An aspartate in a loop of the target, negatively charged and able to accept hydrogen bonds, marks one side of the site considered here. The rest of the site is made of other loops and a stretch of helix. The target is a haemin-degrading HemS/ChuX domain-containing protein from the TACK group of archaea, possibly a single domain of it, and the binder is a nanobody, numbered sequentially along its chain. Every structure and outcome below is a computational prediction that no experiment has tested.

Target sequence: MLFDLLSDIVANDDVLLIVKNNGATSETRSNSLSIRQKEKWITIGDNDGPAHMHVNSEKIKSAEFVQEVKPERTSFSVQFFDDNKERVLAAFFTKMYDDSKKLIPARKNAYDELKQKFSSKIKF

Starting nanobody: QVQLVESGGGLVQAGGSLRLSCAASGFTISRFSMYWYRQAPGKEREWVAAISSSGSNTEYADSVKGRFTISRDNAKNTVYLQMNSLKPEDTAVYYCYVVTTNDYWGQGTQVTVSA

Predicted complex (target, then binder):
Amino acid sequence: MLFDLLSDIVANDDVLLIVKNNGATSETRSNSLSIRQKEKWITIGDNDGPAHMHVNSEKIKSAEFVQEVKPERTSFSVQFFDDNKERVLAAFFTKMYDDSKKLIPARKNAYDELKQKFSSKIKF
Amino acid sequence: QVQLVESGGGLVQAGGSLRLSCAASGFTISRFSMYWYRQAPGKEREWVAAISSSGSNTEYADSVKGRFTISRDNAKNTVYLQMNSLKPEDTAVYYCYVVTTNDYWGQGTQVTVSA
Repeated sequence: MLFDLLSDIVANDDVLLIVKNNGATSETRSNSLSIRQKEKWITIGDNDGPAHMHVNSEKIKSAEFVQEVKPERTSFSVQFFDDNKERVLAAFFTKMYDDSKKLIPARKNAYDELKQKFSSKIKF
Repeated sequence: QVQLVESGGGLVQAGGSLRLSCAASGFTISRFSMYWYRQAPGKEREWVAAISSSGSNTEYADSVKGRFTISRDNAKNTVYLQMNSLKPEDTAVYYCYVVTTNDYWGQGTQVTVSA
């Protein structure tokens, strides 16, 4: 379920929820954000808070757990796609490494547990 | 200045309990995950426990699950580690750790568990 996946993601600290288009990128940190659903709309953050977003669950058709190897570190994300395979929303797990450039086990465990629970590729 | 100050360590016999405290200053812990690590003599520093900013999620290394409990009191800007059923292999310096824009470690507190 999309809502269950987003809820479990948002329960993790230091996840950047990213919405990007040609003109702007919005990044919202998950810490202390609420999440709820009414009909097709999933709302992340309080309407009266400093930031919130509305996710149209009918427009999200798939998700993937993505680990991308980079020169200094691996990025860890969950990416959400529409029926044209265009990315609608992404969740990037930040603060995955300590100051010795070692993965923080609690962070890696949290990402891996989500991937095990929901599978690395999901259709909705 | 960001500081983390651990206390509550000491000498205890196997099977005993200790409660460690980590008092934070220079920032408010309420929006940050907090971690306990430990380092035994001759070994690399290892992760012990983690707690989310709200306190709703906790994680533990397999070696301490069921014996240690991490908690936080955001009003006191303090994180705790309750250590029960202590074993000699728990002997280490225990460190509080946080990642804000930077990484911060406390000075450490020694825990020694005698047989």

That aspartate is the target's D13, and in the starting model the binder's S33 and S53 hydrogen-bond to it. The binder's Y35 and W47 lie against the target's I104, P105 and A106, while CDR3 meets the target's K95, D98 and D99. Mutations are always in the binder, and each mutant is compared with the parent, the best design up to that point.

The first mutant combines V99->W and T100->Y in CDR3, and it ranks far worse. In the parent, V99 packs against the target's K95 and hydrogen-bonds to it through the backbone, while T100 only grazes it. The mutant cannot be placed with confidence. Two aromatic rings may be too bulky here, though their effects cannot be separated.

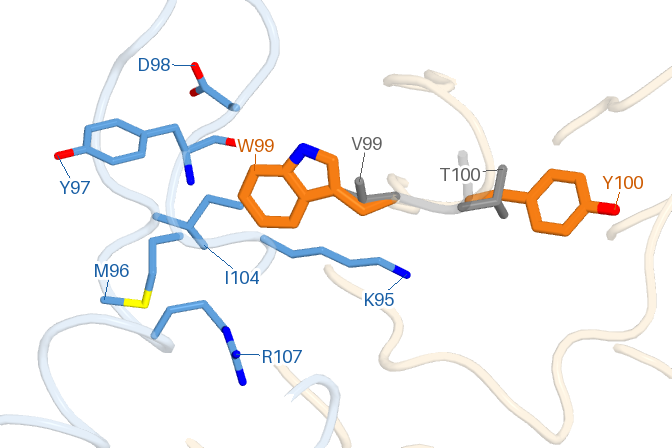
V99->W and T100->Y laid onto the parent's pose near the target's K95, Y97 and I104, with old side chains gray, new ones orange and target residues blue. Dashes in these pictures mark polar contacts in a single prediction; the description keeps to bonds found in a majority of the models.

S52->N with N57->L, both in CDR2, gives a predicted gain. S52 hardly reached the target's D13, whereas N52 hydrogen-bonds to the backbone of the target's A11, as N57 used to. L57 now packs against the target's A11 and N12, and the binder's Y35 picks up the target's A106. The loop seems to keep its polar link while adding nonpolar contact. This mutant becomes the parent.

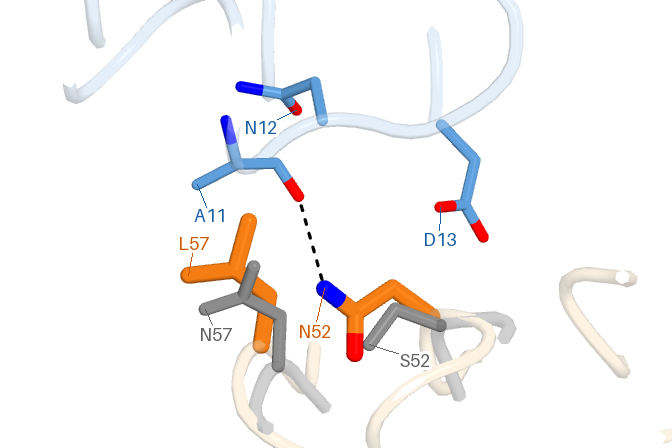
S52->N and N57->L beside the target's A11, N12 and D13.

N102->K in CDR3 ranks better and is carried forward. Neither side chain makes steady contact with the target, so the contacts do not explain the gain.

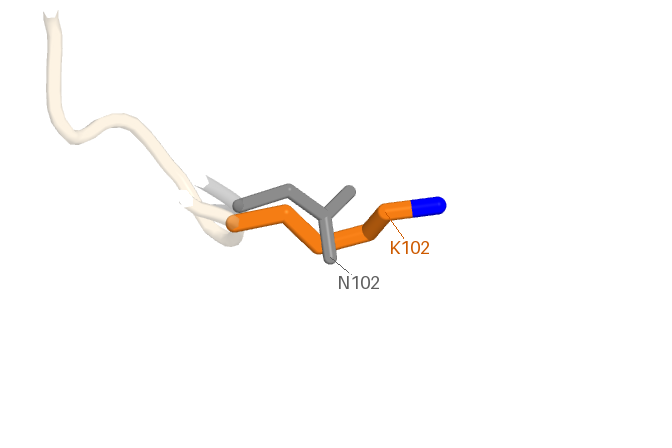
N102->K, with no target residue close enough to draw.

Pairing R31->K in CDR1 with N52->S in CDR2 leaves the ranking about the same, and the parent stays. Position 31 bonds to the target's N31 through its backbone, which lysine does as well as arginine. S52 gives up the bond to the target's A11 at little apparent cost, hinting that L57 supplied much of the earlier CDR2 gain.

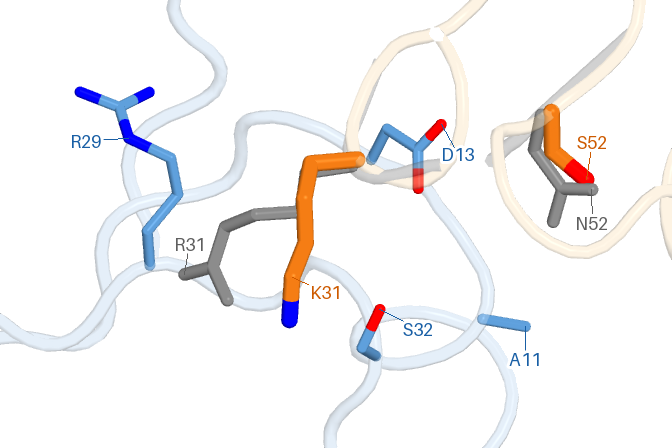
R31->K and N52->S with the target's A11, D13, R29 and S32.

A50->E together with N52->D, in CDR2, is strongly disfavored by the calculation. In the parent, A50 just brushes the target's A106 and N52 bonds to the target's A11 backbone. The mutant has no reliable pose. Added negative charge near the target's D13 is a plausible cause, but this pair cannot show what each mutation contributes.

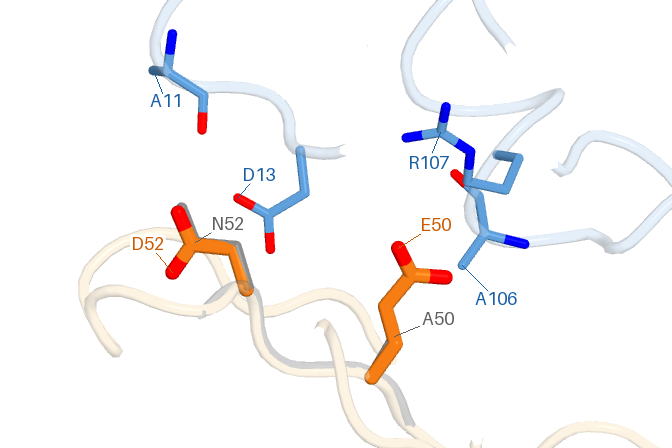
A50->E and N52->D laid onto the parent's pose near the target's A11, D13, A106 and R107.

T28->S in CDR1 makes no appreciable difference and is not kept. Neither residue holds a contact with the target, so the missing methyl group probably has little to affect.

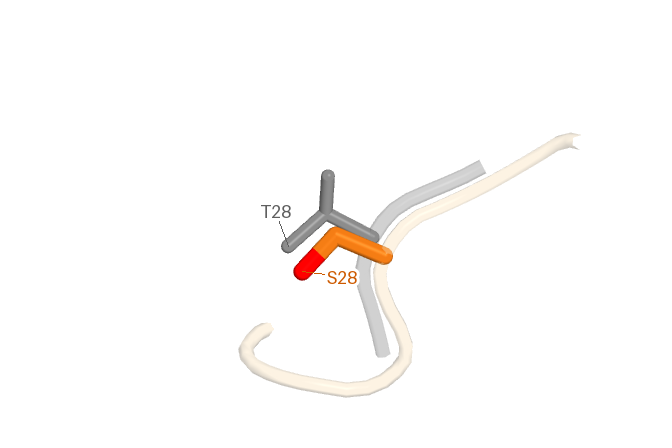
T28->S, with no target residue within drawing range.

L57->T in CDR2 plus D103->N in CDR3 is expected to hurt. The shorter T57 loses leucine's packing on the target's A11 and N12. N103 still rests on the target's D99 and removes a like-charge pairing, but no longer bonds to its backbone. The binder's Y97 gains contact with the target's D98, while Y35 loses the target's A106, N52 its bond to A11, and T100 a backbone bond to K95. Either mutation could be responsible on this evidence.

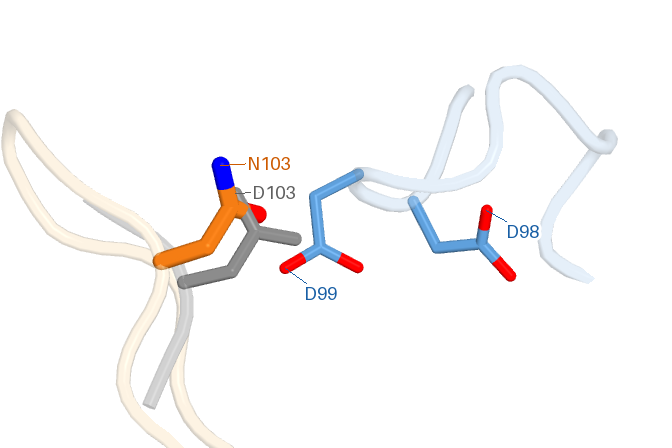
The D103->N mutation of this pair beside the target's D98 and D99.

For S53->Y in CDR2, the result is a large predicted loss. Serine bonds to the target's D13 with both backbone and hydroxyl. Tyrosine keeps the backbone bond and packs on the target's D13 and S32, but the side-chain bond is gone. Packing appears to be a poor substitute for a small donor next to the carboxylate.

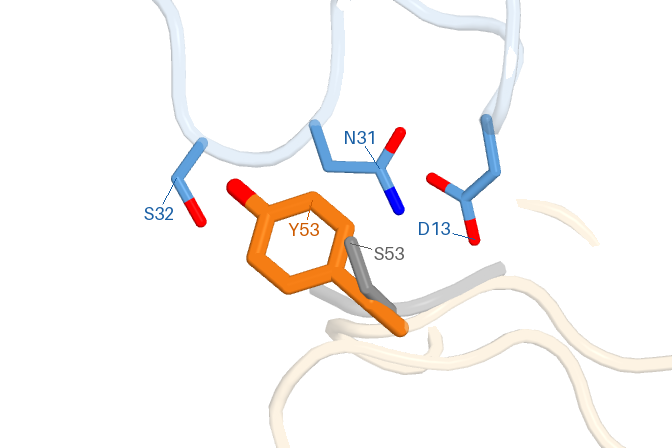
S53->Y with the target's D13, N31 and S32.

The mutant carrying S53->R in CDR2 and Y97->E in CDR3 ranks much worse. It replaces the serine bonded to the target's D13 and a tyrosine that, in this parent, packs on the target's I104, and no confident pose emerges. Arginine complements aspartate in charge but may be too long here, and glutamate is a poor partner for isoleucine. Either could account for the result.

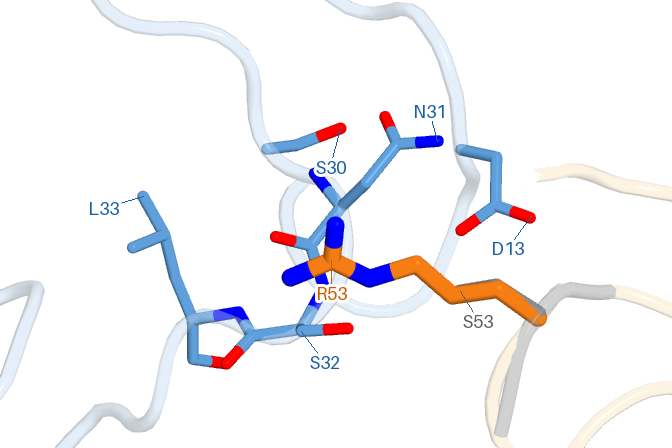
The S53->R mutation of this pair laid onto the parent's pose near the target's D13, N31 and S32.

N52->D alone is expected to reduce affinity sharply, and the complex cannot be modelled with confidence. Asparagine's amide can donate a hydrogen bond to the target's A11 backbone, which aspartate cannot. Since serine was tolerated without that bond, repulsion from the target's D13 is the likelier cause. This mutation would also be enough to explain the loss seen alongside A50->E.

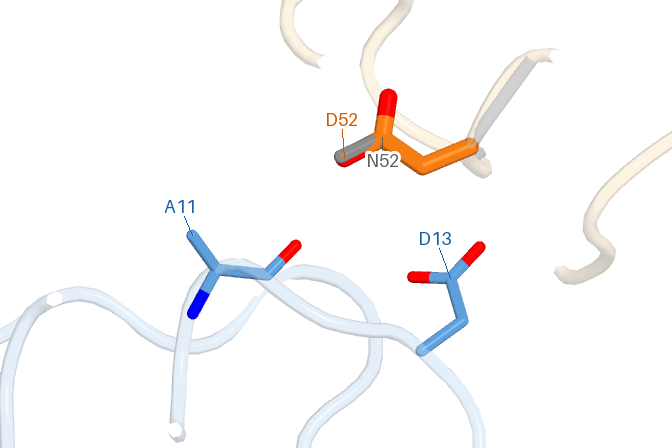
N52->D laid onto the parent's pose beside the target's A11 and D13.

V99->I in CDR3 is favored by the calculation and joins the parent. Like valine, isoleucine packs on the target's K95 and bonds to it through the backbone. The contacts are of the same kind, but the extra carbon may fit more closely against the nonpolar part of the lysine.

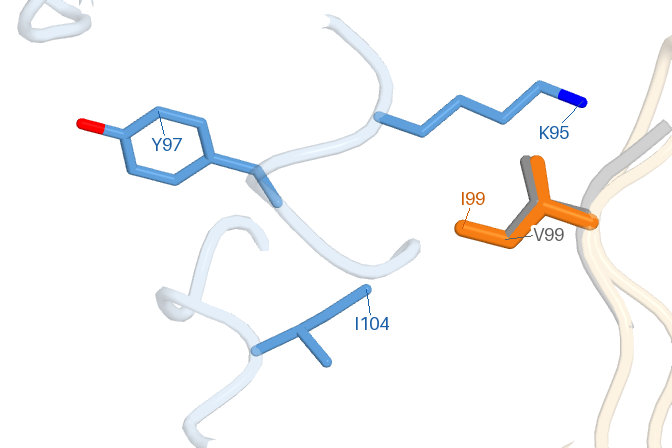
V99->I with the target's K95, Y97 and I104.

With N52->I in CDR2, the design ranks worse. Isoleucine trades the bond to the target's A11 for packing on D13, putting a nonpolar group against a charge. The binder's L57 loses the target's A11 and N12, and Y35 loses A106. New contacts from the binder's E59 to the target's A106, and from its Y97 to the target's D98, apparently do not compensate.

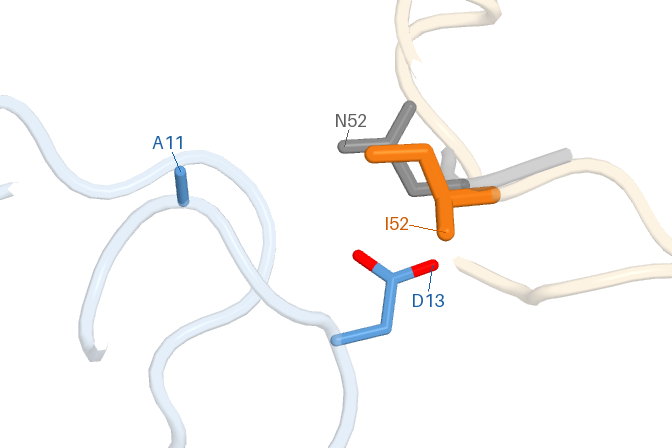
N52->I beside the target's A11 and D13.

Y35->H in CDR1 brings a large predicted loss. Tyrosine packs against the target's I104 and A106, whereas histidine scarcely reaches either. A smaller, more polar ring seems unable to cover this nonpolar patch.

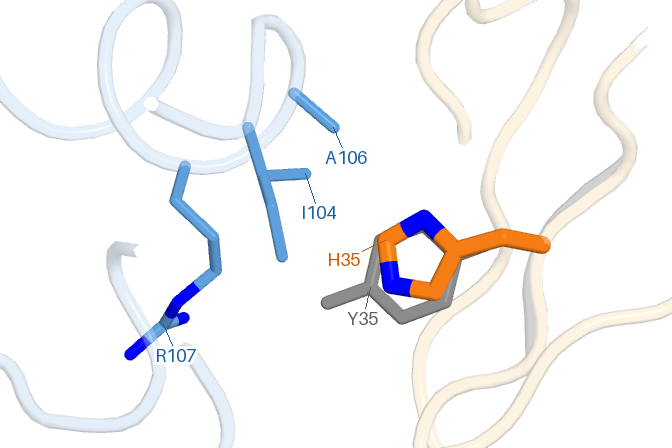
Y35->H with the target's I104, A106 and R107.

F32->S, also in CDR1, ranks level with the parent and is set aside. Phenylalanine only skims the target's D13 and K95, and serine still skims D13. Even a large side chain can matter little when it lies at the margin of the interface.

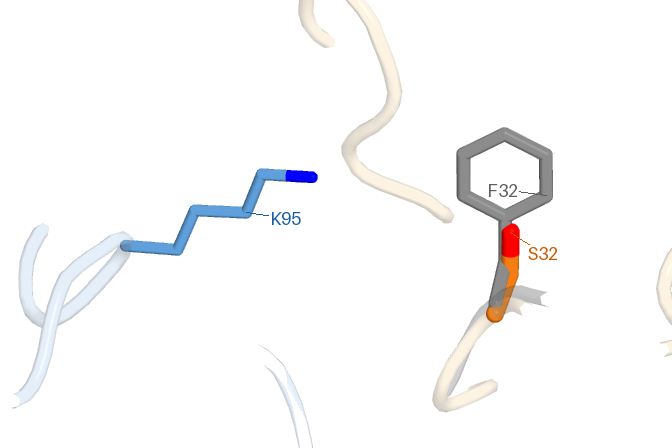
F32->S near the target's K95.

Combining S53->G and L57->F in CDR2 is expected to hurt badly, and leaves no dependable pose. Glycine lacks the hydroxyl that bonds to the target's D13 and makes the loop more flexible. Phenylalanine may not fit where leucine lies against the target's A11 and N12. The loss cannot be assigned to either alone.

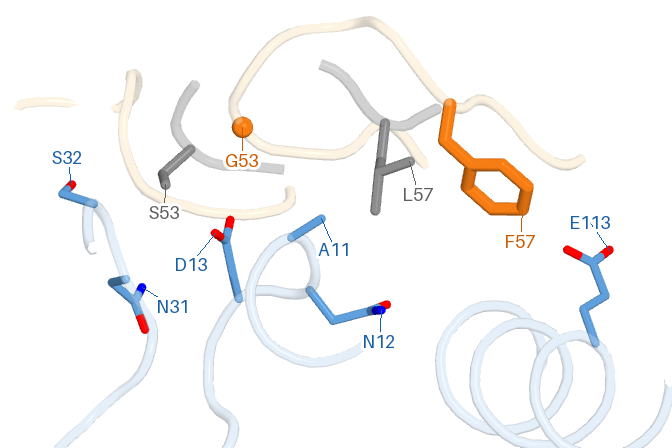
S53->G and L57->F laid onto the parent's pose near the target's A11, N12, D13 and S32.

D103->N by itself is about neutral in the calculation, so the parent is unchanged. Asparagine keeps packing on the target's D99 and sheds both the like-charge pairing and the bond to that residue's backbone, effects that may cancel. The binder's Y97 gains the target's D98 as Y35 loses A106. Although the parent has since changed, this points to L57->T as the costly half of the earlier pair.

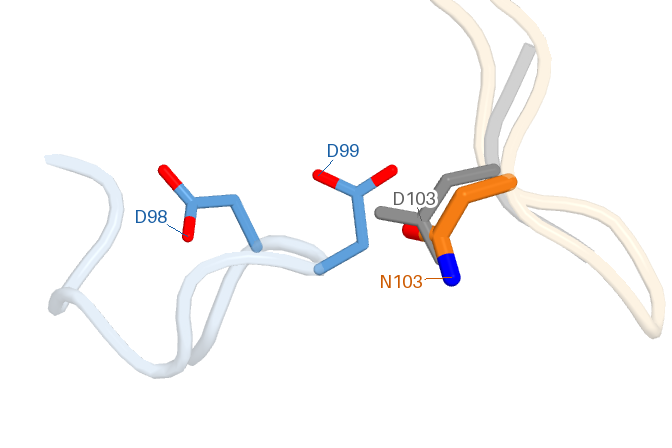
D103->N beside the target's D98 and D99.

D103->E at the same CDR3 position ranks far worse. Glutamate keeps aspartate's contacts with the target's D99, like charge included. However, the binder's W105 loses its hydrogen bond to that residue, and Y35 loses the target's I104. The longer side chain probably shifts the binder enough to disturb contacts elsewhere.

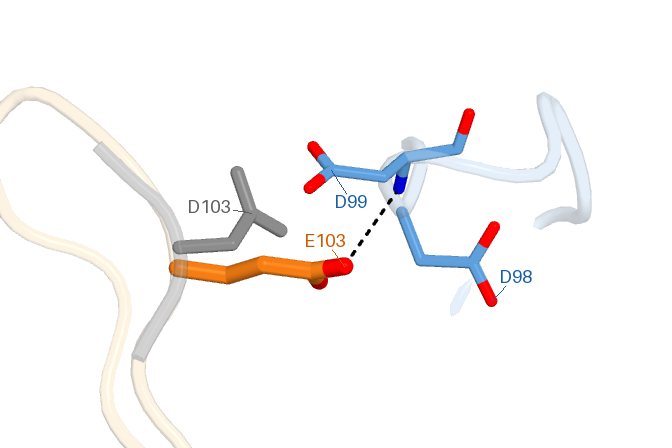
D103->E beside the target's D98 and D99.

Y35->R in CDR1 is heavily disfavored by the calculation. The ring that lay on the target's I104 and A106 gives way to a flexible, charged chain, and the pose becomes uncertain. Together with the histidine result, this suggests that the patch needs a broad, largely nonpolar partner.

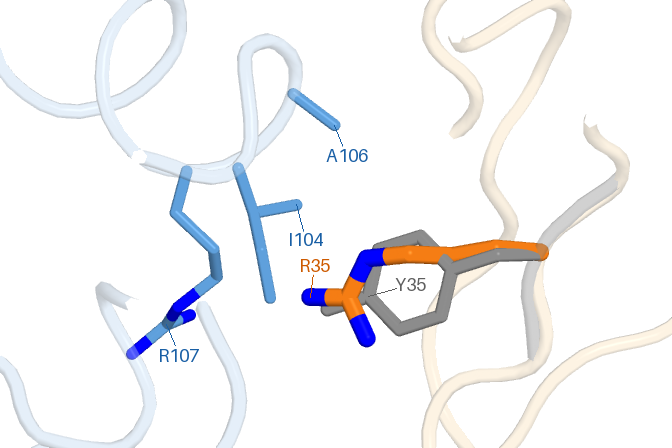
Y35->R laid onto the parent's pose near the target's I104, A106 and R107.

S33->D in CDR1 is expected to reduce affinity greatly. The parent's serine bonds to the target's D13 through backbone and side chain, and the mutant yields no trustworthy pose. Replacing a donor with a carboxylate probably turns attraction into repulsion, much as at position 52.

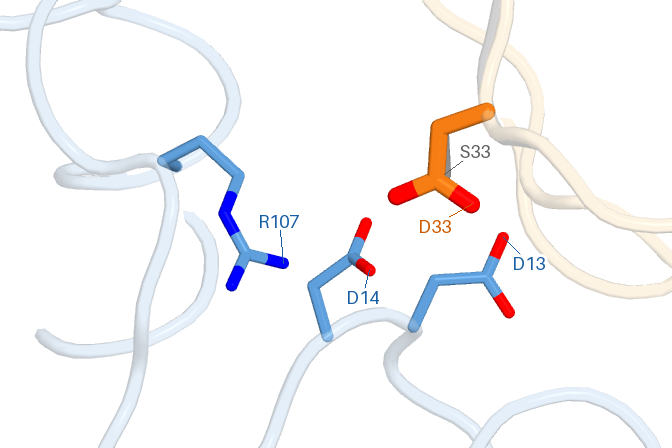
S33->D laid onto the parent's pose near the target's D13, D14 and R107.

The best design overall carries S52->N, N57->L, V99->I and N102->K. It ranks far better than the starting nanobody, and its interface is predicted with confidence.

Final nanobody: QVQLVESGGGLVQAGGSLRLSCAASGFTISRFSMYWYRQAPGKEREWVAAINSSGSLTEYADSVKGRFTISRDNAKNTVYLQMNSLKPEDTAVYYCYVITTKDYWGQGTQVTVSA

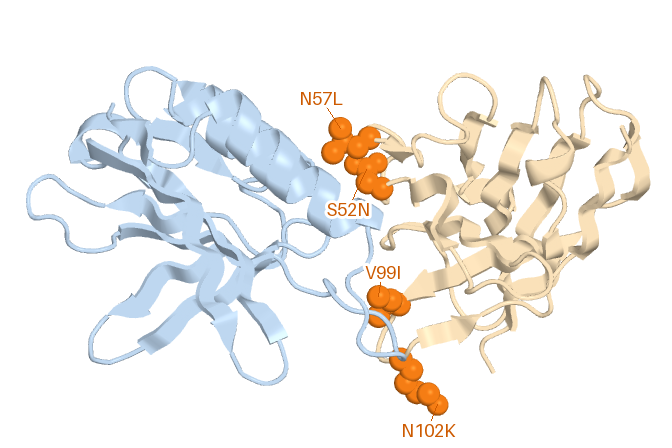
The whole final complex, with the target pale blue, the binder pale orange and side chains that differ from the start as orange spheres.

Around the target's D13, the predictions favor small, neutral hydrogen-bond donors: serine at binder positions 33 and 53, and asparagine or perhaps serine at 52. They favor tyrosine at 35 over the target's I104 and A106, leucine at 57 against its A11 and N12, and isoleucine at 99 against its K95. Position 103 suits the length of aspartate or asparagine, and lysine at 102 is favored for no visible reason, while 28, 31 and 32 tolerate the substitutions tried.

The binder's W47 on the target's P105 and A106, its W105 bonded to the target's D99, and its E44 in a salt bridge with the target's K102 also support the modelled interface, but were never mutated. Its Y97, on the target's I104, was changed only as part of a pair. The changes to avoid, by these predictions, are negative charge at 33 or 52, a nonpolar branch at 52, bulk at 53, a smaller or charged residue at 35, glutamate at 103, and paired aromatics at 99 and 100.